Mutations in a nanobody directed at a Larkinella soli Ig domain protein

The nanobody covered a patch of strands and adjoining loops on a putative Ig domain-containing protein from Larkinella soli. This surface mixed small alanine, serine and glycine residues with larger hydrophobic and acidic ones. No experiments were involved: all structures and binding outcomes were computed.

Target sequence: MNCQGSGNPDPTNQPPTAPTVSTLSATVNAAFSATLPAFTDGDNDPLTYSATSLPAWLDFAEDTRILSGIPTQAGTFNLTYSATDSKNAKTNVTVTVVVTDGTSNPPTNQPPVAPA

Starting nanobody: QVQLVESGGGLVQAGGSLRLSCAVSGRTSSANFMGWFRQAPGKEREFVATILRSGKNTLYADSVKGRFTISRDTAKNMVFLQMNSLKIEDTALYYCAVIGNVYNSPVVEVSEVAYWGQGTQVTVSS

Residues were numbered sequentially along each chain, not by an antibody scheme. All three binding loops initially reached the target. Phe33 in CDR1 lay against target Ala31, Ser68, Gly69 and Ile70, Ser54 in CDR2 hydrogen-bonded to target Asp59, and Val102 in CDR3 rested on target Ala31, Phe32 and Ser33. Each variant was built from, and compared with, the best design so far, called the incumbent.

(1) With Ser30Lys and Thr58Ser, the nanobody was predicted to bind more readily. In CDR1, Ser30 had grazed target Thr64, whereas the lysine found no stable partner. In CDR2, residue 58 stayed at the fringe of target Ile70. These contacts did not explain the gain. Both mutations were carried forward.

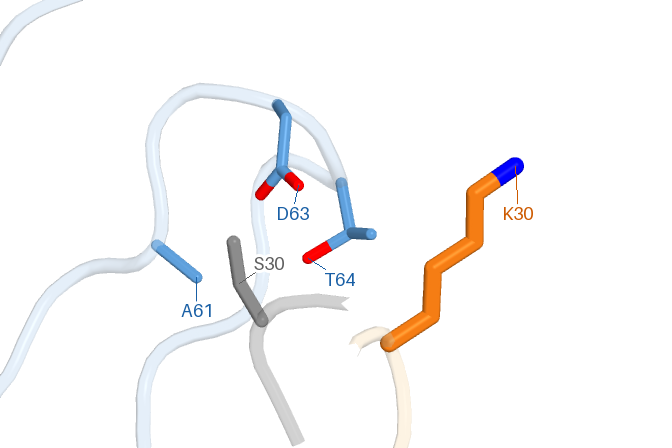
Ser30Lys near target Ala61, Asp63 and Thr64, with the old side chain gray, the new one orange and target residues blue. These views use one predicted model apiece and draw its polar contacts as dashes; the text goes by what most predictions agree on, which may be fewer bonds.

(2) Lys30Arg and Leu52Phe were tried together, and modelled binding dropped steeply. Lys30 had lacked a lasting contact, while Leu52 in CDR2 had lain against target Ser68 and Gly69. The variant could not be placed reliably on the target. A phenyl ring may have been too bulky there, although its effect was not separated from that of the arginine. The incumbent stood.

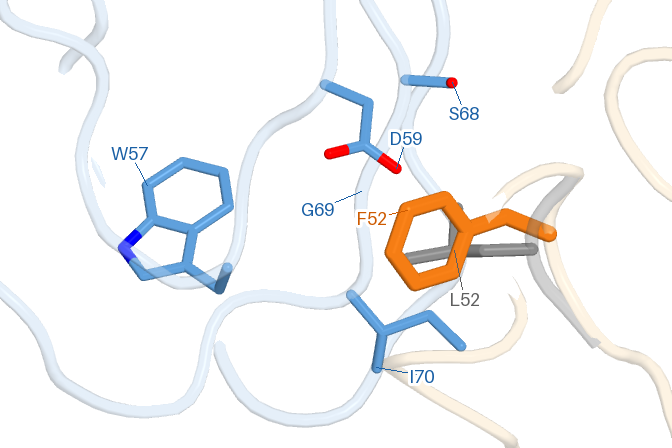
Leu52Phe laid onto the incumbent's pose, with target Trp57, Asp59, Ser68, Gly69 and Ile70.

(3) For Tyr103His, the prediction was, in a word, better. The CDR3 tyrosine had made no persistent contact, and the smaller histidine only brushed target Ala31. The gain belonged to this mutation alone, but so faint a contact did not reveal its cause. His103 was kept.

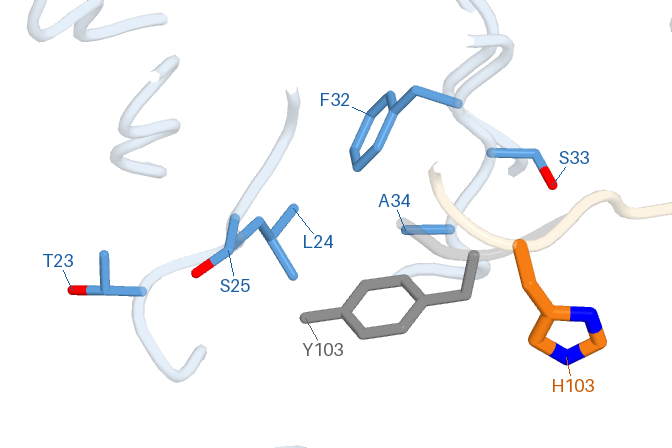
Tyr103His with target Ser25, Phe32, Ser33 and Ala34.

(4) Once Leu52Ser and Asn101Leu were introduced, the nanobody became a tighter binder in the model. Ser52 gave up the leucine's packing on target Ser68 and Gly69 and only skimmed Asp59 and Ile70. In CDR3, Asn101 had hardly reached target Ser33, Thr35 and Ile66, whereas Leu101 settled against Ile66, a suitably nonpolar partner. Binder Arg53 also gained packing on target Asp59 and Ala61, as did binder Phe33 on target Phe32. Either mutation could have contributed, and both were retained.

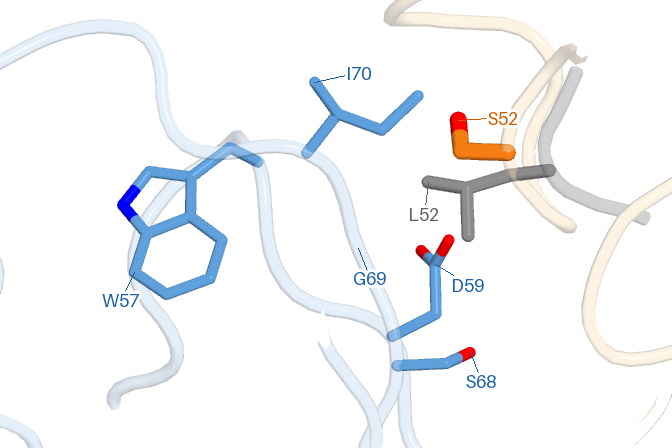
Leu52Ser with target Trp57, Asp59, Ser68, Gly69 and Ile70.

(5) Carrying Gly100Ile and Leu101Met, the nanobody was expected to bind more readily. Residue 100 traded a marginal contact with target Ser33 for one with Ile66. Met101 stayed on target Ile66 and extended across Ser33 and Ala34, suggesting that its flexible, unbranched chain suited this strand surface, though neither mutation was tested alone. Binder Phe33 lost its packing on target Phe32. This variant became the incumbent.

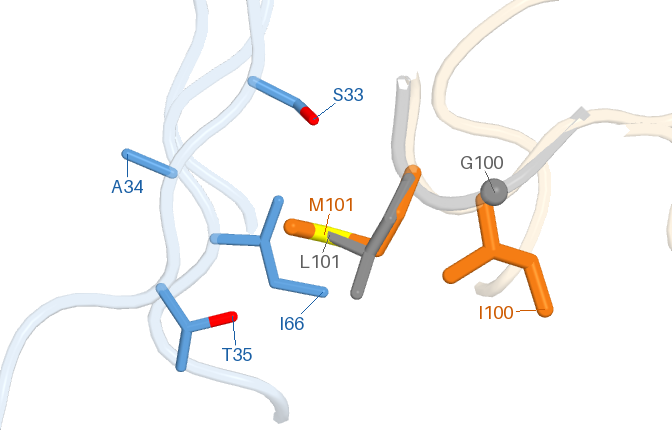
Leu101Met and Gly100Ile with target Ser33, Ala34, Thr35 and Ile66.

(6) The reversions Ser52Leu and Ser58Thr were tried, and computed binding fell. Leu52 pressed on target Asp59, Ser68 and Gly69, while residue 58 remained peripheral. Binder Lys30 reached target Thr64, and binder Asn57 gained packing on target Trp57 and a hydrogen bond to the Ile70 backbone. However, binder Arg53 no longer rested on target Asp59, possibly because the leucine displaced it. Neither reversion was kept.

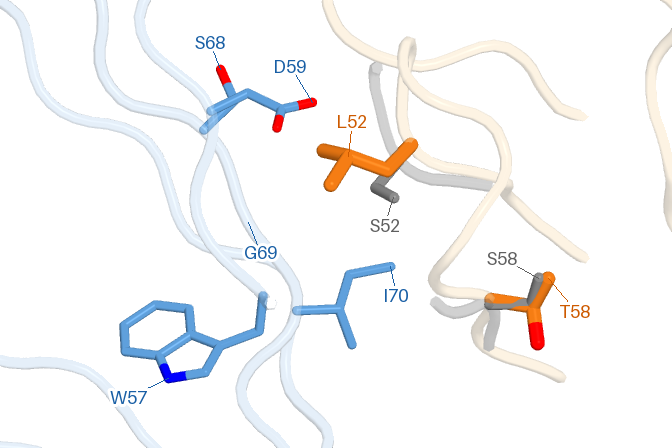
Ser52Leu and Ser58Thr with target Asp59, Ser68, Gly69 and Ile70.

(7) The computed verdict on Asn32Ile with Val102Thr was, in short, far worse. In CDR1, Ile32 kept the asparagine's contact with target Ser68 and added Ile66. Thr102 formed extra hydrogen bonds to target Ser33 but lost the valine's packing on Ala31, Phe32 and Ser33. Binder Met101 also lost its hold on target Ser33, Ala34 and Ile66. Polar bonds apparently did not replace this packing, although Ile32 might also have competed with Met101 for target Ile66. The incumbent remained.

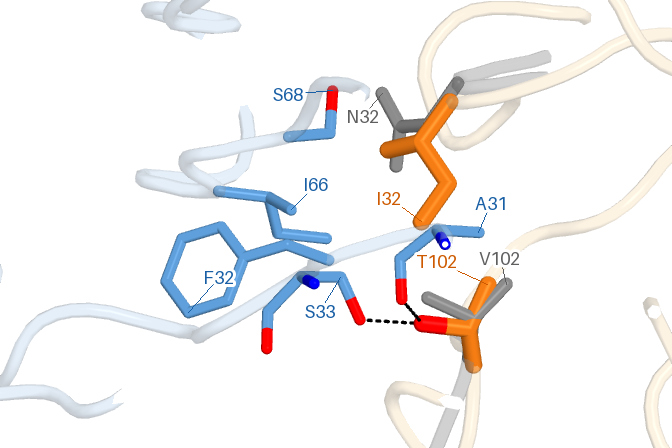
Val102Thr and Asn32Ile, with the old binder laid onto the new pose, beside target Ala31, Phe32, Ser33, Ile66 and Ser68.

(8) Once Leu59Pro and Val102Ala were introduced, the nanobody became a much weaker predicted binder. In the incumbent, Leu59 of CDR2 had covered target Asn29, Ala30, Ala31 and Ile70, and Val102 had covered Ala31 through Ser33. No dependable binding arrangement emerged. Both replacements probably removed useful nonpolar surface, and proline could also have distorted the backbone. The pair was discarded.

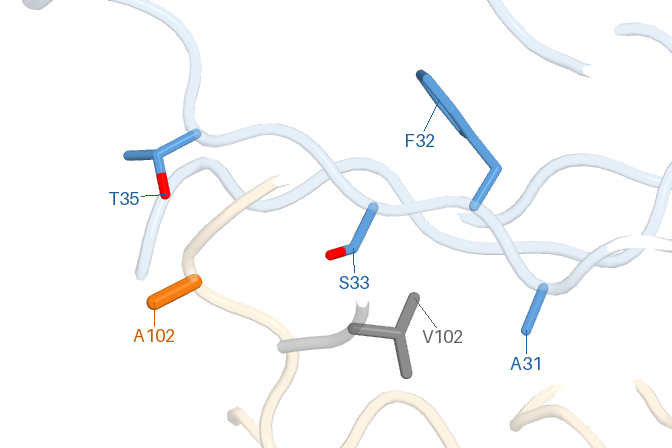
Val102Ala laid onto the incumbent's pose, with target Ala31, Phe32, Ser33 and Thr35.

(9) With Asn32Phe and Ser52His, the nanobody was predicted to bind less readily. Phe32 spread from target Ser68 to Ala61 and Ile66. Unlike the serine, His52 packed against target Asp59, Ser68 and Gly69 and hydrogen-bonded to Ser68. At target Asp59, binder Arg53 exchanged packing for a salt bridge, and binder Ser54 lost its backbone hydrogen bond. The larger side chains may thus have disturbed their neighbours' fit despite adding contacts. Neither was retained.

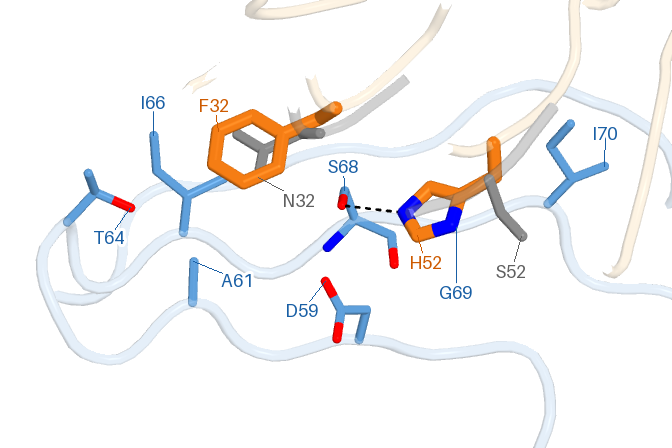
Ser52His and Asn32Phe with target Asp59, Ala61, Ile66, Ser68 and Gly69.

(10) Thr50His and Ser105Asn were tried, and binding dropped sharply according to the model. Thr50 in CDR2 had lightly touched target Ile70, and Ser105 in CDR3 had shared a backbone-to-backbone hydrogen bond with target Ala31. The variant's placement was too uncertain to assign contacts. Both side chains grew, so crowding at either site was plausible. The incumbent was unchanged.

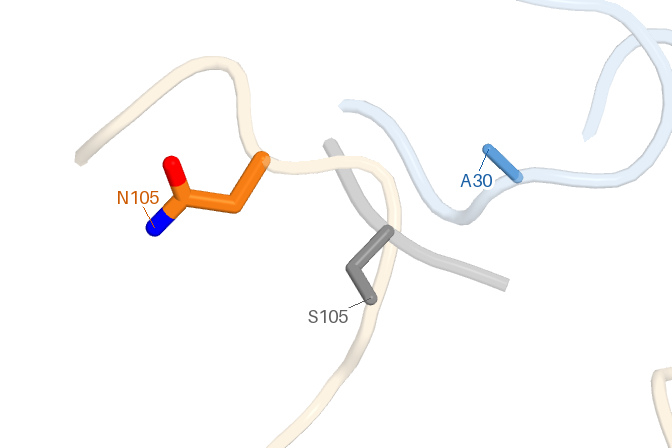
Ser105Asn laid onto the incumbent's pose, near target Ala30.

(11) In a word, the predicted effect of Ser58Ala was neutral. Serine and alanine alike only grazed target Ile70, which suggested that the hydroxyl contributed little to the interface. Ser58 stayed in the incumbent.

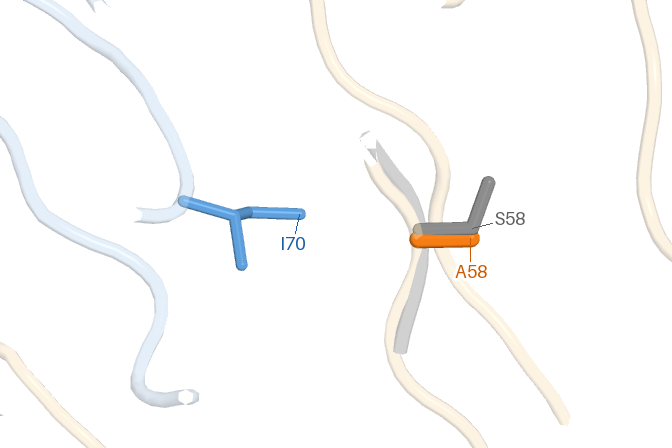
Ser58Ala beside target Ile70.

(12) Once Ser58Thr and Leu59Phe were introduced, the modelled nanobody became a far weaker binder. Ser58 had been marginal, whereas Leu59 had spanned target Asn29, Ala30, Ala31 and Ile70. No trustworthy complex was obtained. Because Thr58 had been compatible with a defined interface earlier, a poor fit of the rigid ring at 59 seemed the likelier cause. Both mutations were dropped.

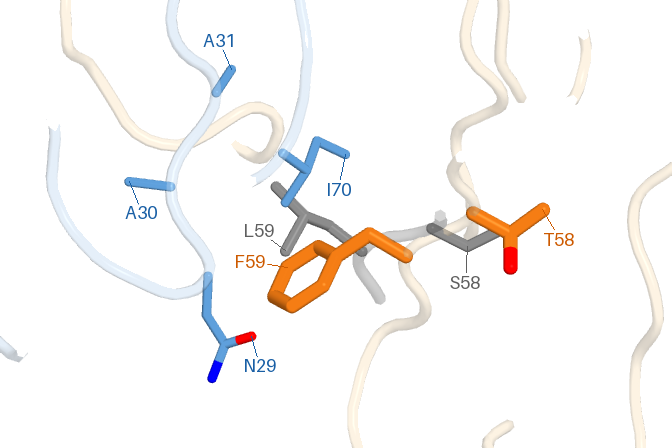
Leu59Phe and Ser58Thr with target Asn29, Ala30, Ala31 and Ile70.

(13) Bearing Val102Ile and Ser105Asp, the nanobody was expected to bind less readily. Ile102 still lay against target Ala31 and bonded to Ser33 through its backbone, but lost the valine's packing on Phe32 and Ser33. Asp105 preserved the backbone bond to target Ala31. Either the extra methyl group or the new charge could have been responsible, and the incumbent stood.

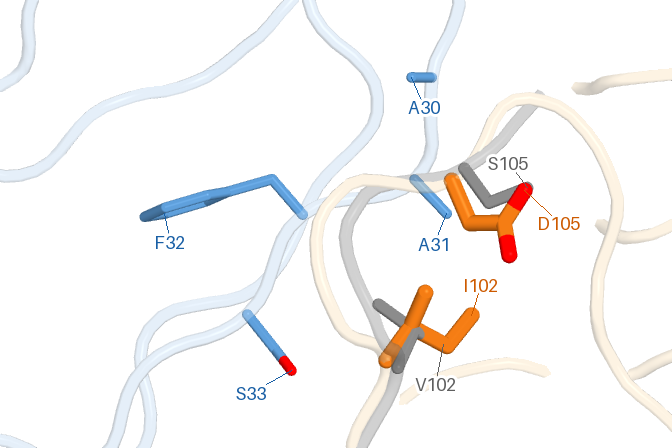
Val102Ile and Ser105Asp with target Ala30, Ala31, Phe32 and Ser33.

(14) Arg53Trp and Met101Arg were tried, and predicted binding fell heavily. Trp53 scarcely reached target Asp59, where the arginine had lain across Asp59 and Ala61. Arg101 hydrogen-bonded to target Thr35 in place of the methionine's packing on Ser33, Ala34 and Ile66, a largely nonpolar patch probably ill suited to a charge. Binder Asn32 also lost its packing on target Ser68. New contacts, including a salt bridge from binder Lys30 to target Glu62, did not compensate, and the variant was set aside.

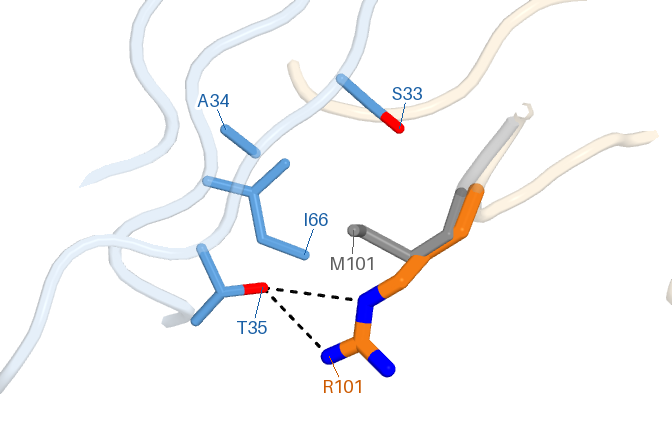
Met101Arg with target Ser33, Ala34, Thr35 and Ile66.

(15) For Arg53Trp with Asn57Ser, the one-word prediction was worse. Trp53 held no stable contact, forfeiting the arginine's packing on target Asp59 and Ala61. In CDR2, Ser57 kept the asparagine's contact with target Ile70 and added a hydrogen bond to its backbone. Losing arginine beside an acidic residue therefore seemed the likelier cost, although that mutation was not isolated. Neither was adopted.

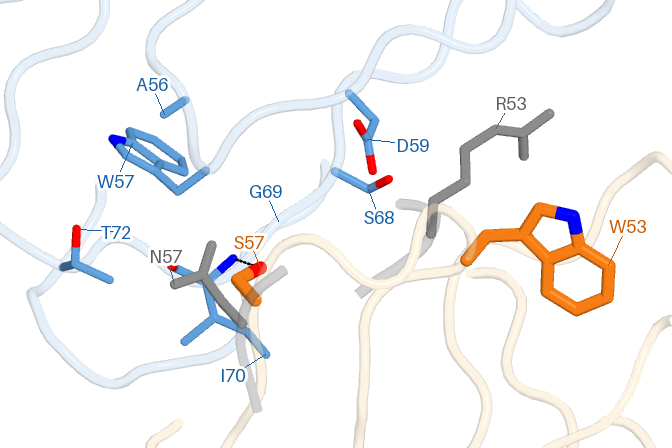
Asn57Ser and Arg53Trp with target Trp57, Asp59, Ser68 and Ile70.

The best design overall was variant 5, which was predicted to bind far better than the starting nanobody and had a confidently modelled interface. It carried Ser30Lys, Leu52Ser, Thr58Ser, Gly100Ile, Asn101Met and Tyr103His.

Final nanobody: QVQLVESGGGLVQAGGSLRLSCAVSGRTSKANFMGWFRQAPGKEREFVATISRSGKNSLYADSVKGRFTISRDTAKNMVFLQMNSLKIEDTALYYCAVIIMVHNSPVVEVSEVAYWGQGTQVTVSS

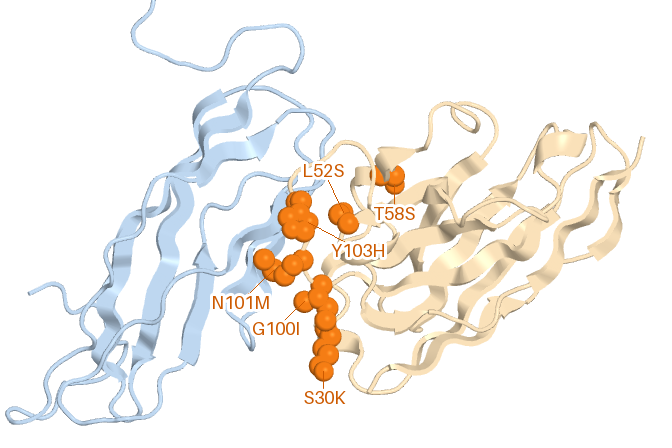
The final complex, with the target pale blue, the binder pale orange and the side chains that differ from the start as orange spheres.

The predictions favored moderately sized nonpolar side chains at binder positions 59, 101 and 102: leucine against target Asn29 to Ala31 and Ile70, methionine across Ser33, Ala34 and Ile66, and valine over Ala31 to Ser33. Binder Phe33, never varied, covered target Ala31 and Ser68 to Gly69 and Ile70. Near target Asp59, the preferred arrangement was a small serine at 52, arginine at 53 and a hydrogen-bonding Ser54. Binder Ser29, Asn104 and Ser105 supplied further hydrogen bonds.

Designs with bulk at 32, 50 or 52, tryptophan at 53, proline or phenylalanine at 59, arginine at 101, or replacements for Val102 or Ser105 were disfavored, although these mutations came in pairs and their individual roles remained inferences. Overall, the predictions favored preserving close packing over adding hydrogen bonds or salt bridges at its expense.